Shaping a nanobody against ribonuclease P protein component 1

A threonine sits on a beta strand of archaeal ribonuclease P protein component 1, offering hydrogen bonds through both its backbone and its hydroxyl. This protein, our target, is part of the enzyme that trims the 5′ ends of precursor tRNAs. Our binder is a 120-residue nanobody. Every structure and outcome here is computed rather than measured, with the effect of each edit inferred from a model of the complex.

The target sequence: MHELTGLRVRVVLATDGGMIGMEGTVMNETRETLVIEDGHERIVPKRGTTFEFTLDDGSTSVLEGDAIAYRPEDRIKRAGDHRRRSRG

The starting nanobody: QVQLQESGGGLVQAGGSLRLSCAASGSTSSILIMGWYRQAPGKEREQVAGINRAGITGYADSVKGRFTISRDNDTVYLQMNSLKPEDTAVYYCAALAKNPRNPRGSIYYWGQGTQVTVSS

A model of the two together, with the target as the first chain:
Amino acid sequence: MHELTGLRVRVVLATDGGMIGMEGTVMNETRETLVIEDGHERIVPKRGTTFEFTLDDGSTSVLEGDAIAYRPEDRIKRAGDHRRRSRG
Amino acid sequence: QVQLQESGGGLVQAGGSLRLSCAASGSTSSILIMGWYRQAPGKEREQVAGINRAGITGYADSVKGRFTISRDNDTVYLQMNSLKPEDTAVYYCAALAKNPRNPRGSIYYWGQGTQVTVSS
Repeated sequence: MHELTGLRVRVVLATDGGMIGMEGTVMNETRETLVIEDGHERIVPKRGTTFEFTLDDGSTSVLEGDAIAYRPEDRIKRAGDHRRRSRG
Repeated sequence: QVQLQESGGGLVQAGGSLRLSCAASGSTSSILIMGWYRQAPGKEREQVAGINRAGITGYADSVKGRFTISRDNDTVYLQMNSLKPEDTAVYYCAALAKNPRNPRGSIYYWGQGTQVTVSS
């Protein structure tokens, strides 16, 4: 399970103003996108987008999509590592 | 902690302009995004514009082309041109920052709000 998959997410900054305020659950992640569900699946580009995630402990964390656009290899490699589940 | 001080609101005729300012103080290195929200009577608060430290900006569709957000260090500005009566609202400066109690988390700081009234 990827670190971001399953988390609640909100788009807090985006160059496409139609995405600002979009909120849902991360269903999938590619190198360049997050797939977010809020009744329907939507593909949201990482570049130019800032995301606010709700973590397992209920706190929020902000990630710049540009900073995570090159991480699919790290998340794939971690699949065989630790799966210290989110506590919920 | 972060404190936000807004200024620049007021009454203006439709078609006019205003410039809002918001100065951040305190633990400003923790700020990730600064921006503006607004709330009109009977409506939910909505994001108007935001800017991150890299200078990437975002605007709500309703203000794009008329409003410009900019930043000079820890002060952000909202230049509001071609104002319309529907822009009437209380405008709040907001800062989204790293949470000092949980470095993986974030927290919002808010200004007190400044009234913008656009008359026809």

Numbering runs sequentially along each chain and follows no antibody scheme. The threonine is the target's Thr60, and at the start it hydrogen-bonds with Ser106 in the binder's CDR3. In the same loop, the backbone of Arg104 bonds to target Ser61, and Leu96 rests on target Val62. Binder Ile33 and Asn52 meet target Leu13, while Gln47, in the framework, reaches the target's Val12 and Ile20.

Each step makes one or more edits to the best design so far, which we call the template, and is judged against it.

Step 1. As a result of I33N in CDR1 and G50I in CDR2, predicted affinity decreases. In the template, binder Ile33 lies against the target's Leu13 and Thr50, and Gly50 only grazes Leu13. The variant cannot be placed reliably, so its contacts are unknown. Making a hydrophobic contact polar could hurt, as could adding bulk where there was no side chain. We keep the starting design.

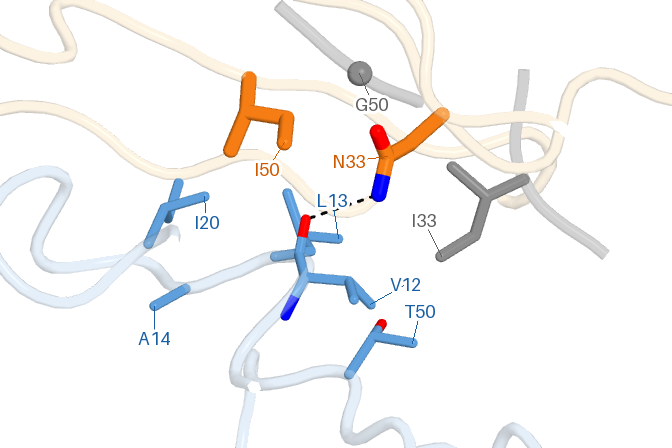
I33N and G50I near the target's Val12, Leu13 and Thr50, with old side chains in gray, new ones in orange and target residues in blue. Only one of the repeated predictions is pictured each time, with dashes for its possible hydrogen bonds; only those that persist from model to model count as bonds in the text.

Step 2. Binding-wise, the N52S variant is predicted to be about unchanged. Asn52, in the binder's CDR2, leans on target Leu13, and serine is a shorter polar substitute. The model finds no convincing arrangement for this variant, so the tie is weak evidence that the position is tolerant. Asn52 stays.

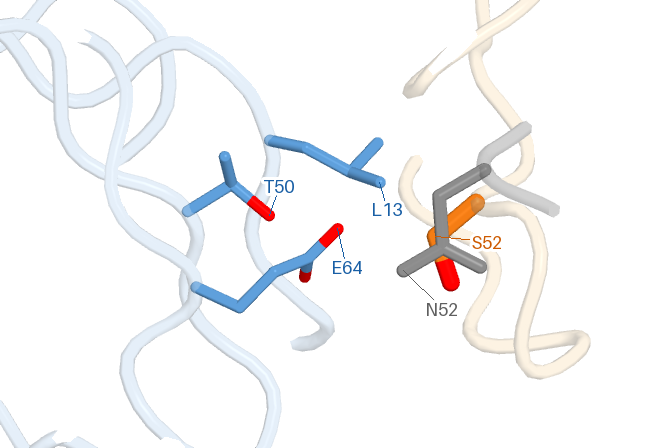
N52S with the target's Leu13, Thr50 and Glu64.

Step 3. If we introduce G105L in CDR3, the model shows tighter binding. Binder Gly105 hardly reaches target Thr60, whereas leucine settles against both Ser59 and Thr60. The likely benefit is extra buried surface beside the loop's existing hydrogen bonds, and replacing a flexible glycine may also steady the loop. This variant becomes the template.

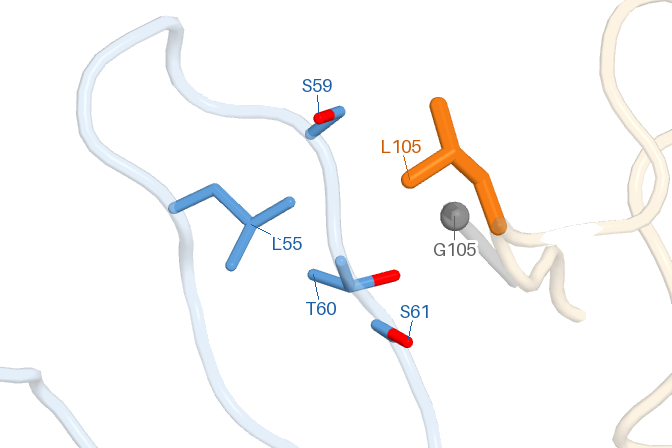
G105L beside the target's Leu55, Ser59, Thr60 and Ser61.

Step 4. Owing to L96F in CDR3, the complex is predicted to weaken. Binder Leu96 sits against the target's Val12 and Val62, a hydrophobic pair that might be expected to welcome an aromatic ring. With phenylalanine, however, the model gives no dependable placement, so there are no new contacts to explain the loss. The template keeps Leu96.

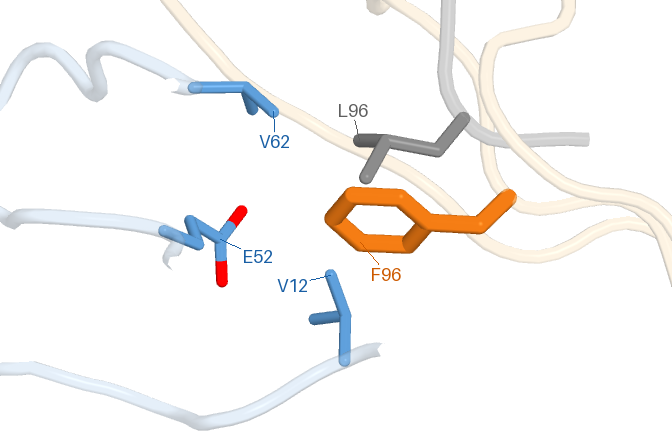
L96F near the target's Val12, Glu52 and Val62.

Step 5. Adding R104E and Y108R to the binder's CDR3 should make binding tighter, according to the model. Position 104 holds its backbone hydrogen bond to target Ser61 despite the charge reversal. Binder Tyr108 hydrogen-bonds to target Arg10 and lies against Glu52; arginine instead forms a salt bridge with Glu52, at the price of sitting near the like charge of Arg10. Binder Ile33 also picks up target Val12. The salt bridge is an appealing explanation, but neither edit is tested alone. Both enter the template.

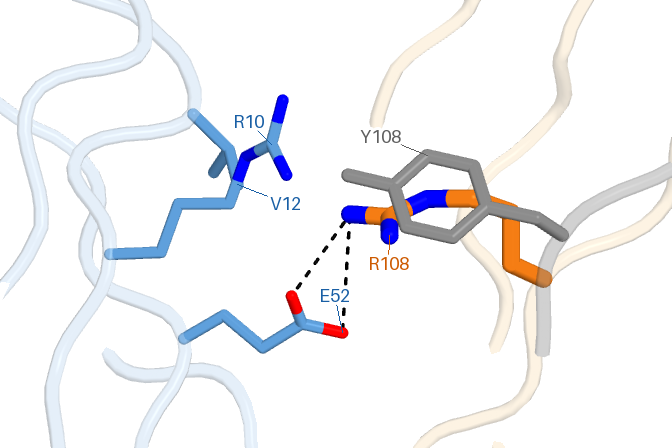
Y108R with the target's Arg10, Val12 and Glu52.

Step 6. Summary for I56T in CDR2: a neutral change in predicted binding. Binder Ile56 skims the target's Leu13 and Thr15, while the smaller, more polar threonine sits more closely against Leu13. That local rearrangement brings no clear advantage, and the template stays as it is.

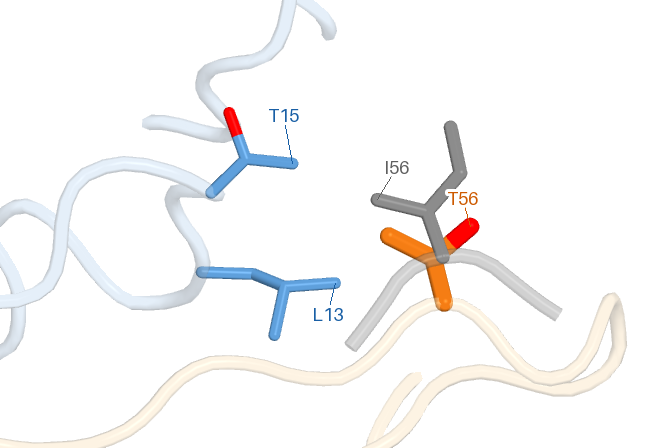
I56T near the target's Leu13 and Thr15.

Step 7. As a result of I56T, Y59H and L96F together, predicted affinity increases. In the binder's CDR2, Thr56 brushes target Leu13 and Thr15 much as isoleucine does, and His59 adds a faint contact with Ala14 to those with Gly17 and Ile20. Phe96 covers the target's Val12 and Val62 and extends to Glu52. The framework engages too: binder Gln47, Ala60 and Asp61 now rest against target Val12, Ile20 and Gly17 respectively, although Ile33 lets go of Val12. Since L96F was a loss in step 4, its effect seems to depend on the surrounding sequence. All three edits are carried forward.

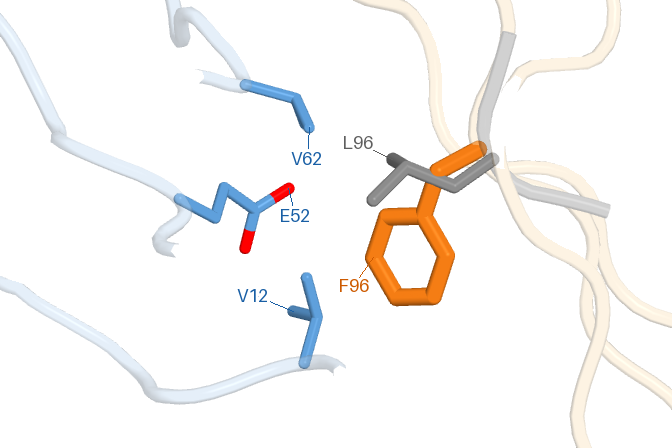
L96F among the target's Val12, Glu52 and Val62.

Step 8. Binding-wise, the F96L variant is impaired in the prediction. Leucine still reaches the target's Val12, Glu52 and Val62, so the visible changes lie elsewhere. Binder Ile33 loses target Leu13, Gln47 loses its packing with Val12, and Ala60 loses Ile20. Binder Asp61 gains a hydrogen bond to the backbone of target Gly18 but approaches the like-charged Asp16. This lone reversal shows that Phe96 matters in the present template, perhaps because the ring sets how the whole nanobody sits. Phe96 stays.

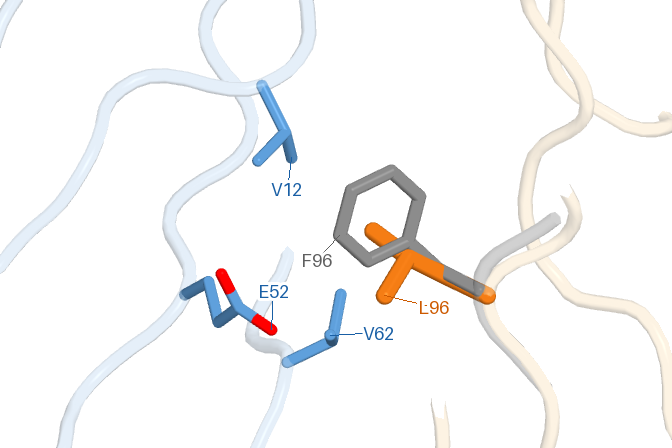
F96L with the target's Val12, Glu52 and Val62.

Step 9. If we introduce G55D in CDR2, what we see in the model is steady binding. Neither glycine nor aspartate at this binder position makes lasting contact with the target, so the new charge presumably faces solvent. The edit is not kept.

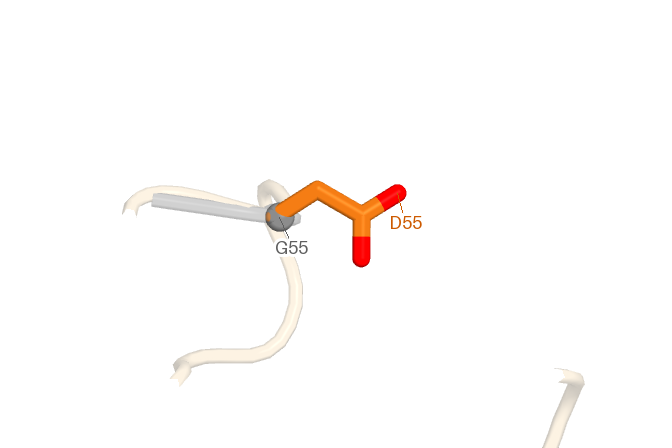
G55D, with no target residue close enough to be drawn.

Step 10. Owing to N52D, F96L and E104S, the modelled complex weakens. Binder Asp52 still meets target Leu13 but brings a negative charge close to Glu64. Leu96 keeps the target's two valines and drops Glu52, while Ser104 preserves the backbone bond to Ser61. Binder Thr56 moves closer to Leu13, Ile33 and Ala60 lose their contacts with Leu13 and Ile20, and Asp61 shifts as in step 8. Charge repulsion may contribute, but F96L is costly on its own, so the other edits cannot be judged. The template stands.

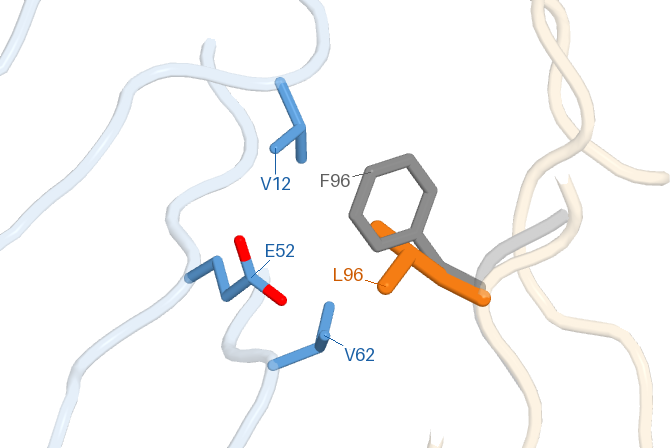
F96L near the target's Val12, Glu52 and Val62.

Step 11. Adding I33L to the binder's CDR1 should make predicted binding little different. Isoleucine touches the target's Leu13 and Thr50, and leucine retains only Thr50. A hydrophobic residue of the same size appears to serve about as well, even without the Leu13 contact. We keep Ile33.

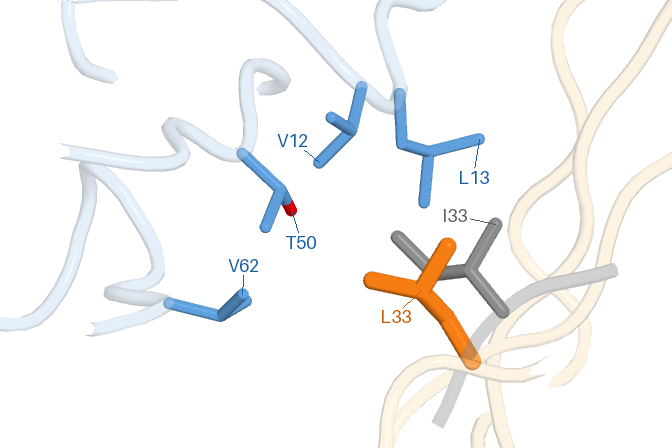
I33L with the target's Val12, Leu13, Thr50 and Val62.

Step 12. Summary for T56S and H59Y in CDR2: a predicted setback. Binder Ser56 retains a light touch on target Leu13 but no longer reaches Thr15, and Tyr59 skims Ala14, Gly17 and Ile20 just as histidine does. Elsewhere, binder Ile33 loses Leu13 and Ala60 loses Ile20. These peripheral CDR2 residues may help position their neighbours, though we cannot tell which edit is responsible. Thr56 and His59 remain.

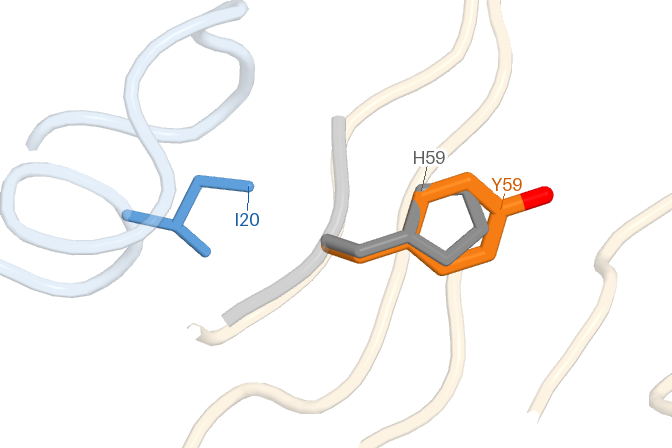
H59Y beside the target's Ile20.

Step 13. As a result of G50R, I51V and E104L, predicted affinity decreases sharply. In the template, binder Gly50 and Ile51 lie at the fringe of target Leu13, and Glu104 bonds to Ser61 through its backbone. The variant has no trustworthy docked structure. A long, charged arginine in place of glycine could crowd the hydrophobic surface around Leu13, which would echo step 1, but the other edits may share the blame. None is kept.

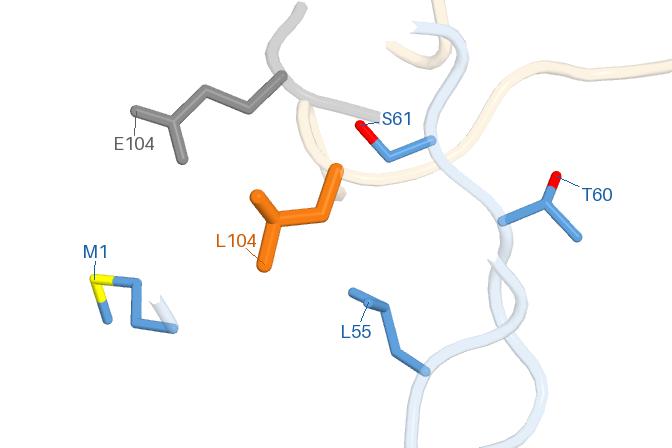
E104L, with the variant laid onto the template's pose, near the target's Leu55, Thr60 and Ser61.

Step 14. Binding-wise, the K98R variant is essentially unchanged in the model. Although it belongs to the binder's CDR3, position 98 has no persistent contact with the target as either lysine or arginine, and the swap preserves its positive charge. Lys98 stays.

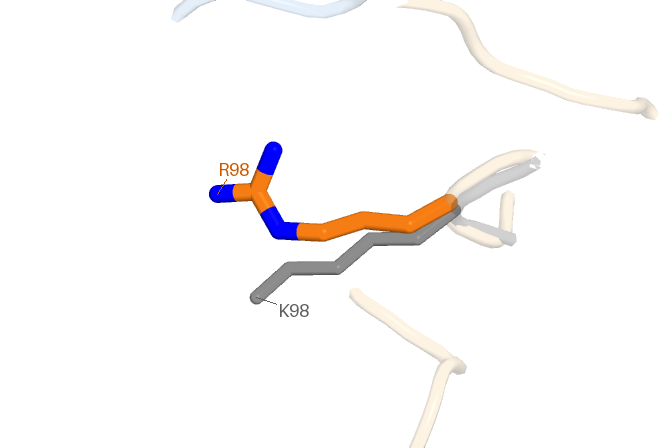
K98R, with no target residue near enough to show.

Step 15. If we introduce H59Y, F96L and I107V, the prediction is looser binding. Binder Tyr59 loses the faint contact with target Ala14, Leu96 loses Glu52, and Val107 just reaches Thr60, where isoleucine makes no lasting contact. Binder Gln47, Ala60 and Ser106 give up packing against target Val12, Ile20 and Ser61 respectively, while Asp61 gains the bond to Gly18. Much of this resembles step 8, so removing the ring at 96 may be explanation enough. The template is retained.

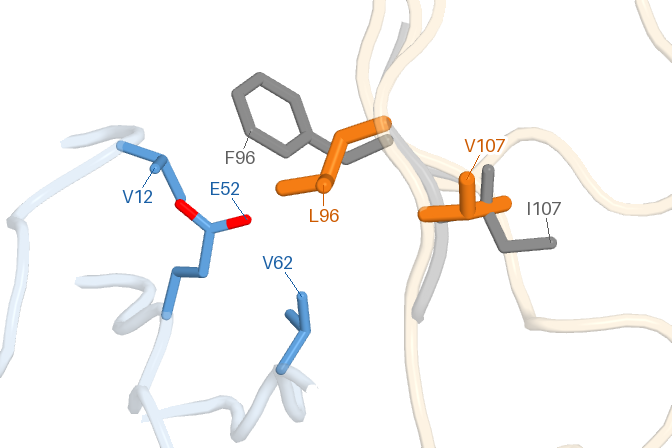
F96L and I107V, with the target's Val12, Glu52 and Val62.

Step 16. Owing to F96D, the complex is predicted to weaken greatly. Binder Phe96 spans the target's Val12, Glu52 and Val62. Aspartate keeps only the Val62 contact and puts its carboxylate close to that of Glu52. Lost hydrophobic cover and charge repulsion probably combine, and a new hydrogen bond from binder Ser106 to the Val62 backbone does not compensate. We keep Phe96.

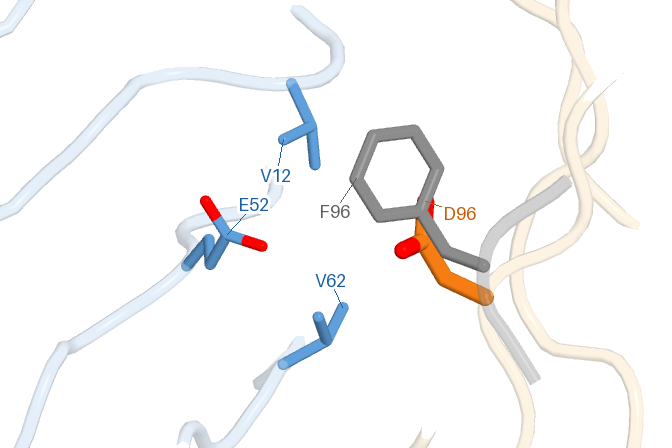
F96D among the target's Val12, Glu52 and Val62.

Step 17. Adding P100L to the binder's CDR3 should leave modelled binding about where it is. Neither proline nor leucine holds a contact with the target, so the added hydrophobic surface seems to go unused. Binder Asp61 gains the hydrogen bond to the backbone of target Gly18, with no evident benefit. Pro100 stays.

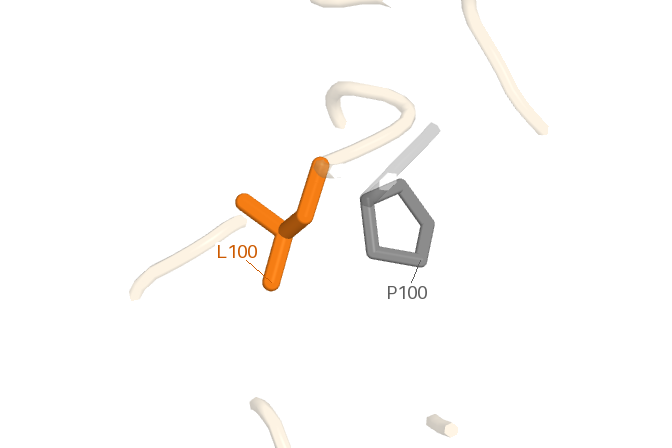
P100L, with no target residue within drawing distance.

Step 18. Summary for S106D in CDR3: a large predicted setback. Binder Ser106 pairs its backbone with target Thr60, and its hydroxyl bonds to both the backbone and the side chain of that threonine. Aspartate preserves the main-chain bonds and the packing against Ser61 and Val62, and adds a bond to the Val62 backbone, but the hydroxyl's bonds to Thr60 are gone. Serine can both donate and accept hydrogen bonds, whereas a carboxylate only accepts and is costly to bury, which probably explains the drop. Ser106 remains.

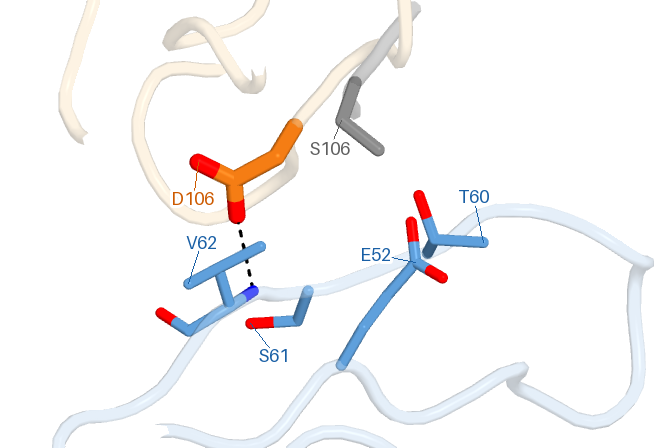
S106D with the target's Glu52, Thr60, Ser61 and Val62.

Step 19. As a result of G50W and S106H, predicted affinity falls steeply. Binder Gly50, at the edge of target Leu13, becomes the bulkiest amino acid, and Ser106 trades the hydroxyl that bonds to Thr60 for a ring. No credible complex emerges, so we cannot see the new contacts. Crowding at either position is plausible, and both edits are dropped.

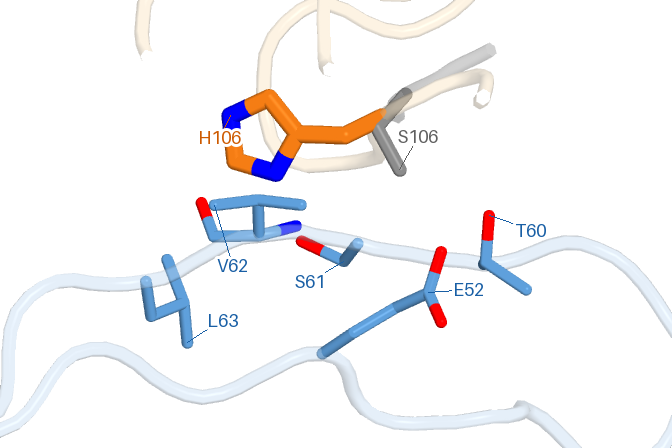
S106H, with the variant laid onto the template's pose, near the target's Thr60, Ser61 and Val62.

The best design overall is the template from step 7, carrying I56T, Y59H, L96F, R104E, G105L and Y108R. Its predicted binding is far better than that of the starting nanobody, though the modelled interface is only moderately confident.

The final nanobody: QVQLQESGGGLVQAGGSLRLSCAASGSTSSILIMGWYRQAPGKEREQVAGINRAGTTGHADSVKGRFTISRDNDTVYLQMNSLKPEDTAVYYCAAFAKNPRNPELSIRYWGQGTQVTVSS

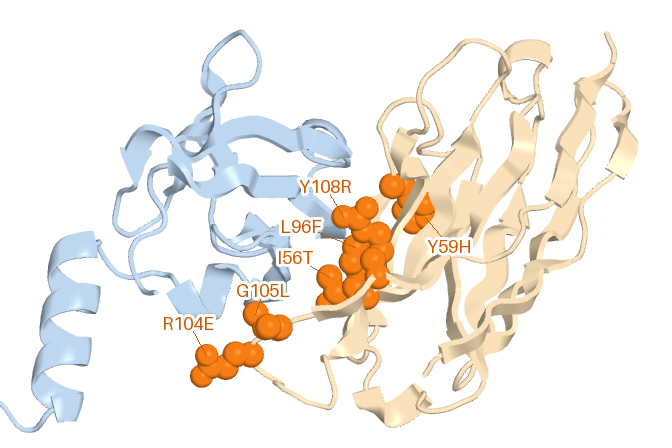
The whole final complex, with the target in pale blue, the binder in pale orange and the side chains that differ from the start as orange spheres.

So what does this target want? Along its strand from Ser59 to Val62, the predictions favor a closely fitted CDR3: a small hydroxyl side chain at binder position 106 to bond with Thr60, and leucine over glycine at 105 to cover Ser59. Position 104 bonds through its backbone, and no particular side chain is shown to be needed there. Over the target's Val12, Glu52 and Val62, they favor phenylalanine at binder position 96, though only in the later sequence context. Arginine at 108 gives Glu52 a salt-bridge partner, with its credit shared with Glu104.

Around the target's Leu13, Thr50 and Ile20, the favored design has an aliphatic residue at binder position 33, keeps Gly50, Asn52, Thr56 and His59, and makes framework contacts through Gln47 and Ala60. The substitutions tried at 55, 98 and 100, away from the target, change little.

Above all, the predictions advise against aspartate at binder position 96 or 106. Bulk at position 50 also looks risky: every variant that replaces that glycine fares worse, although each carries other edits too.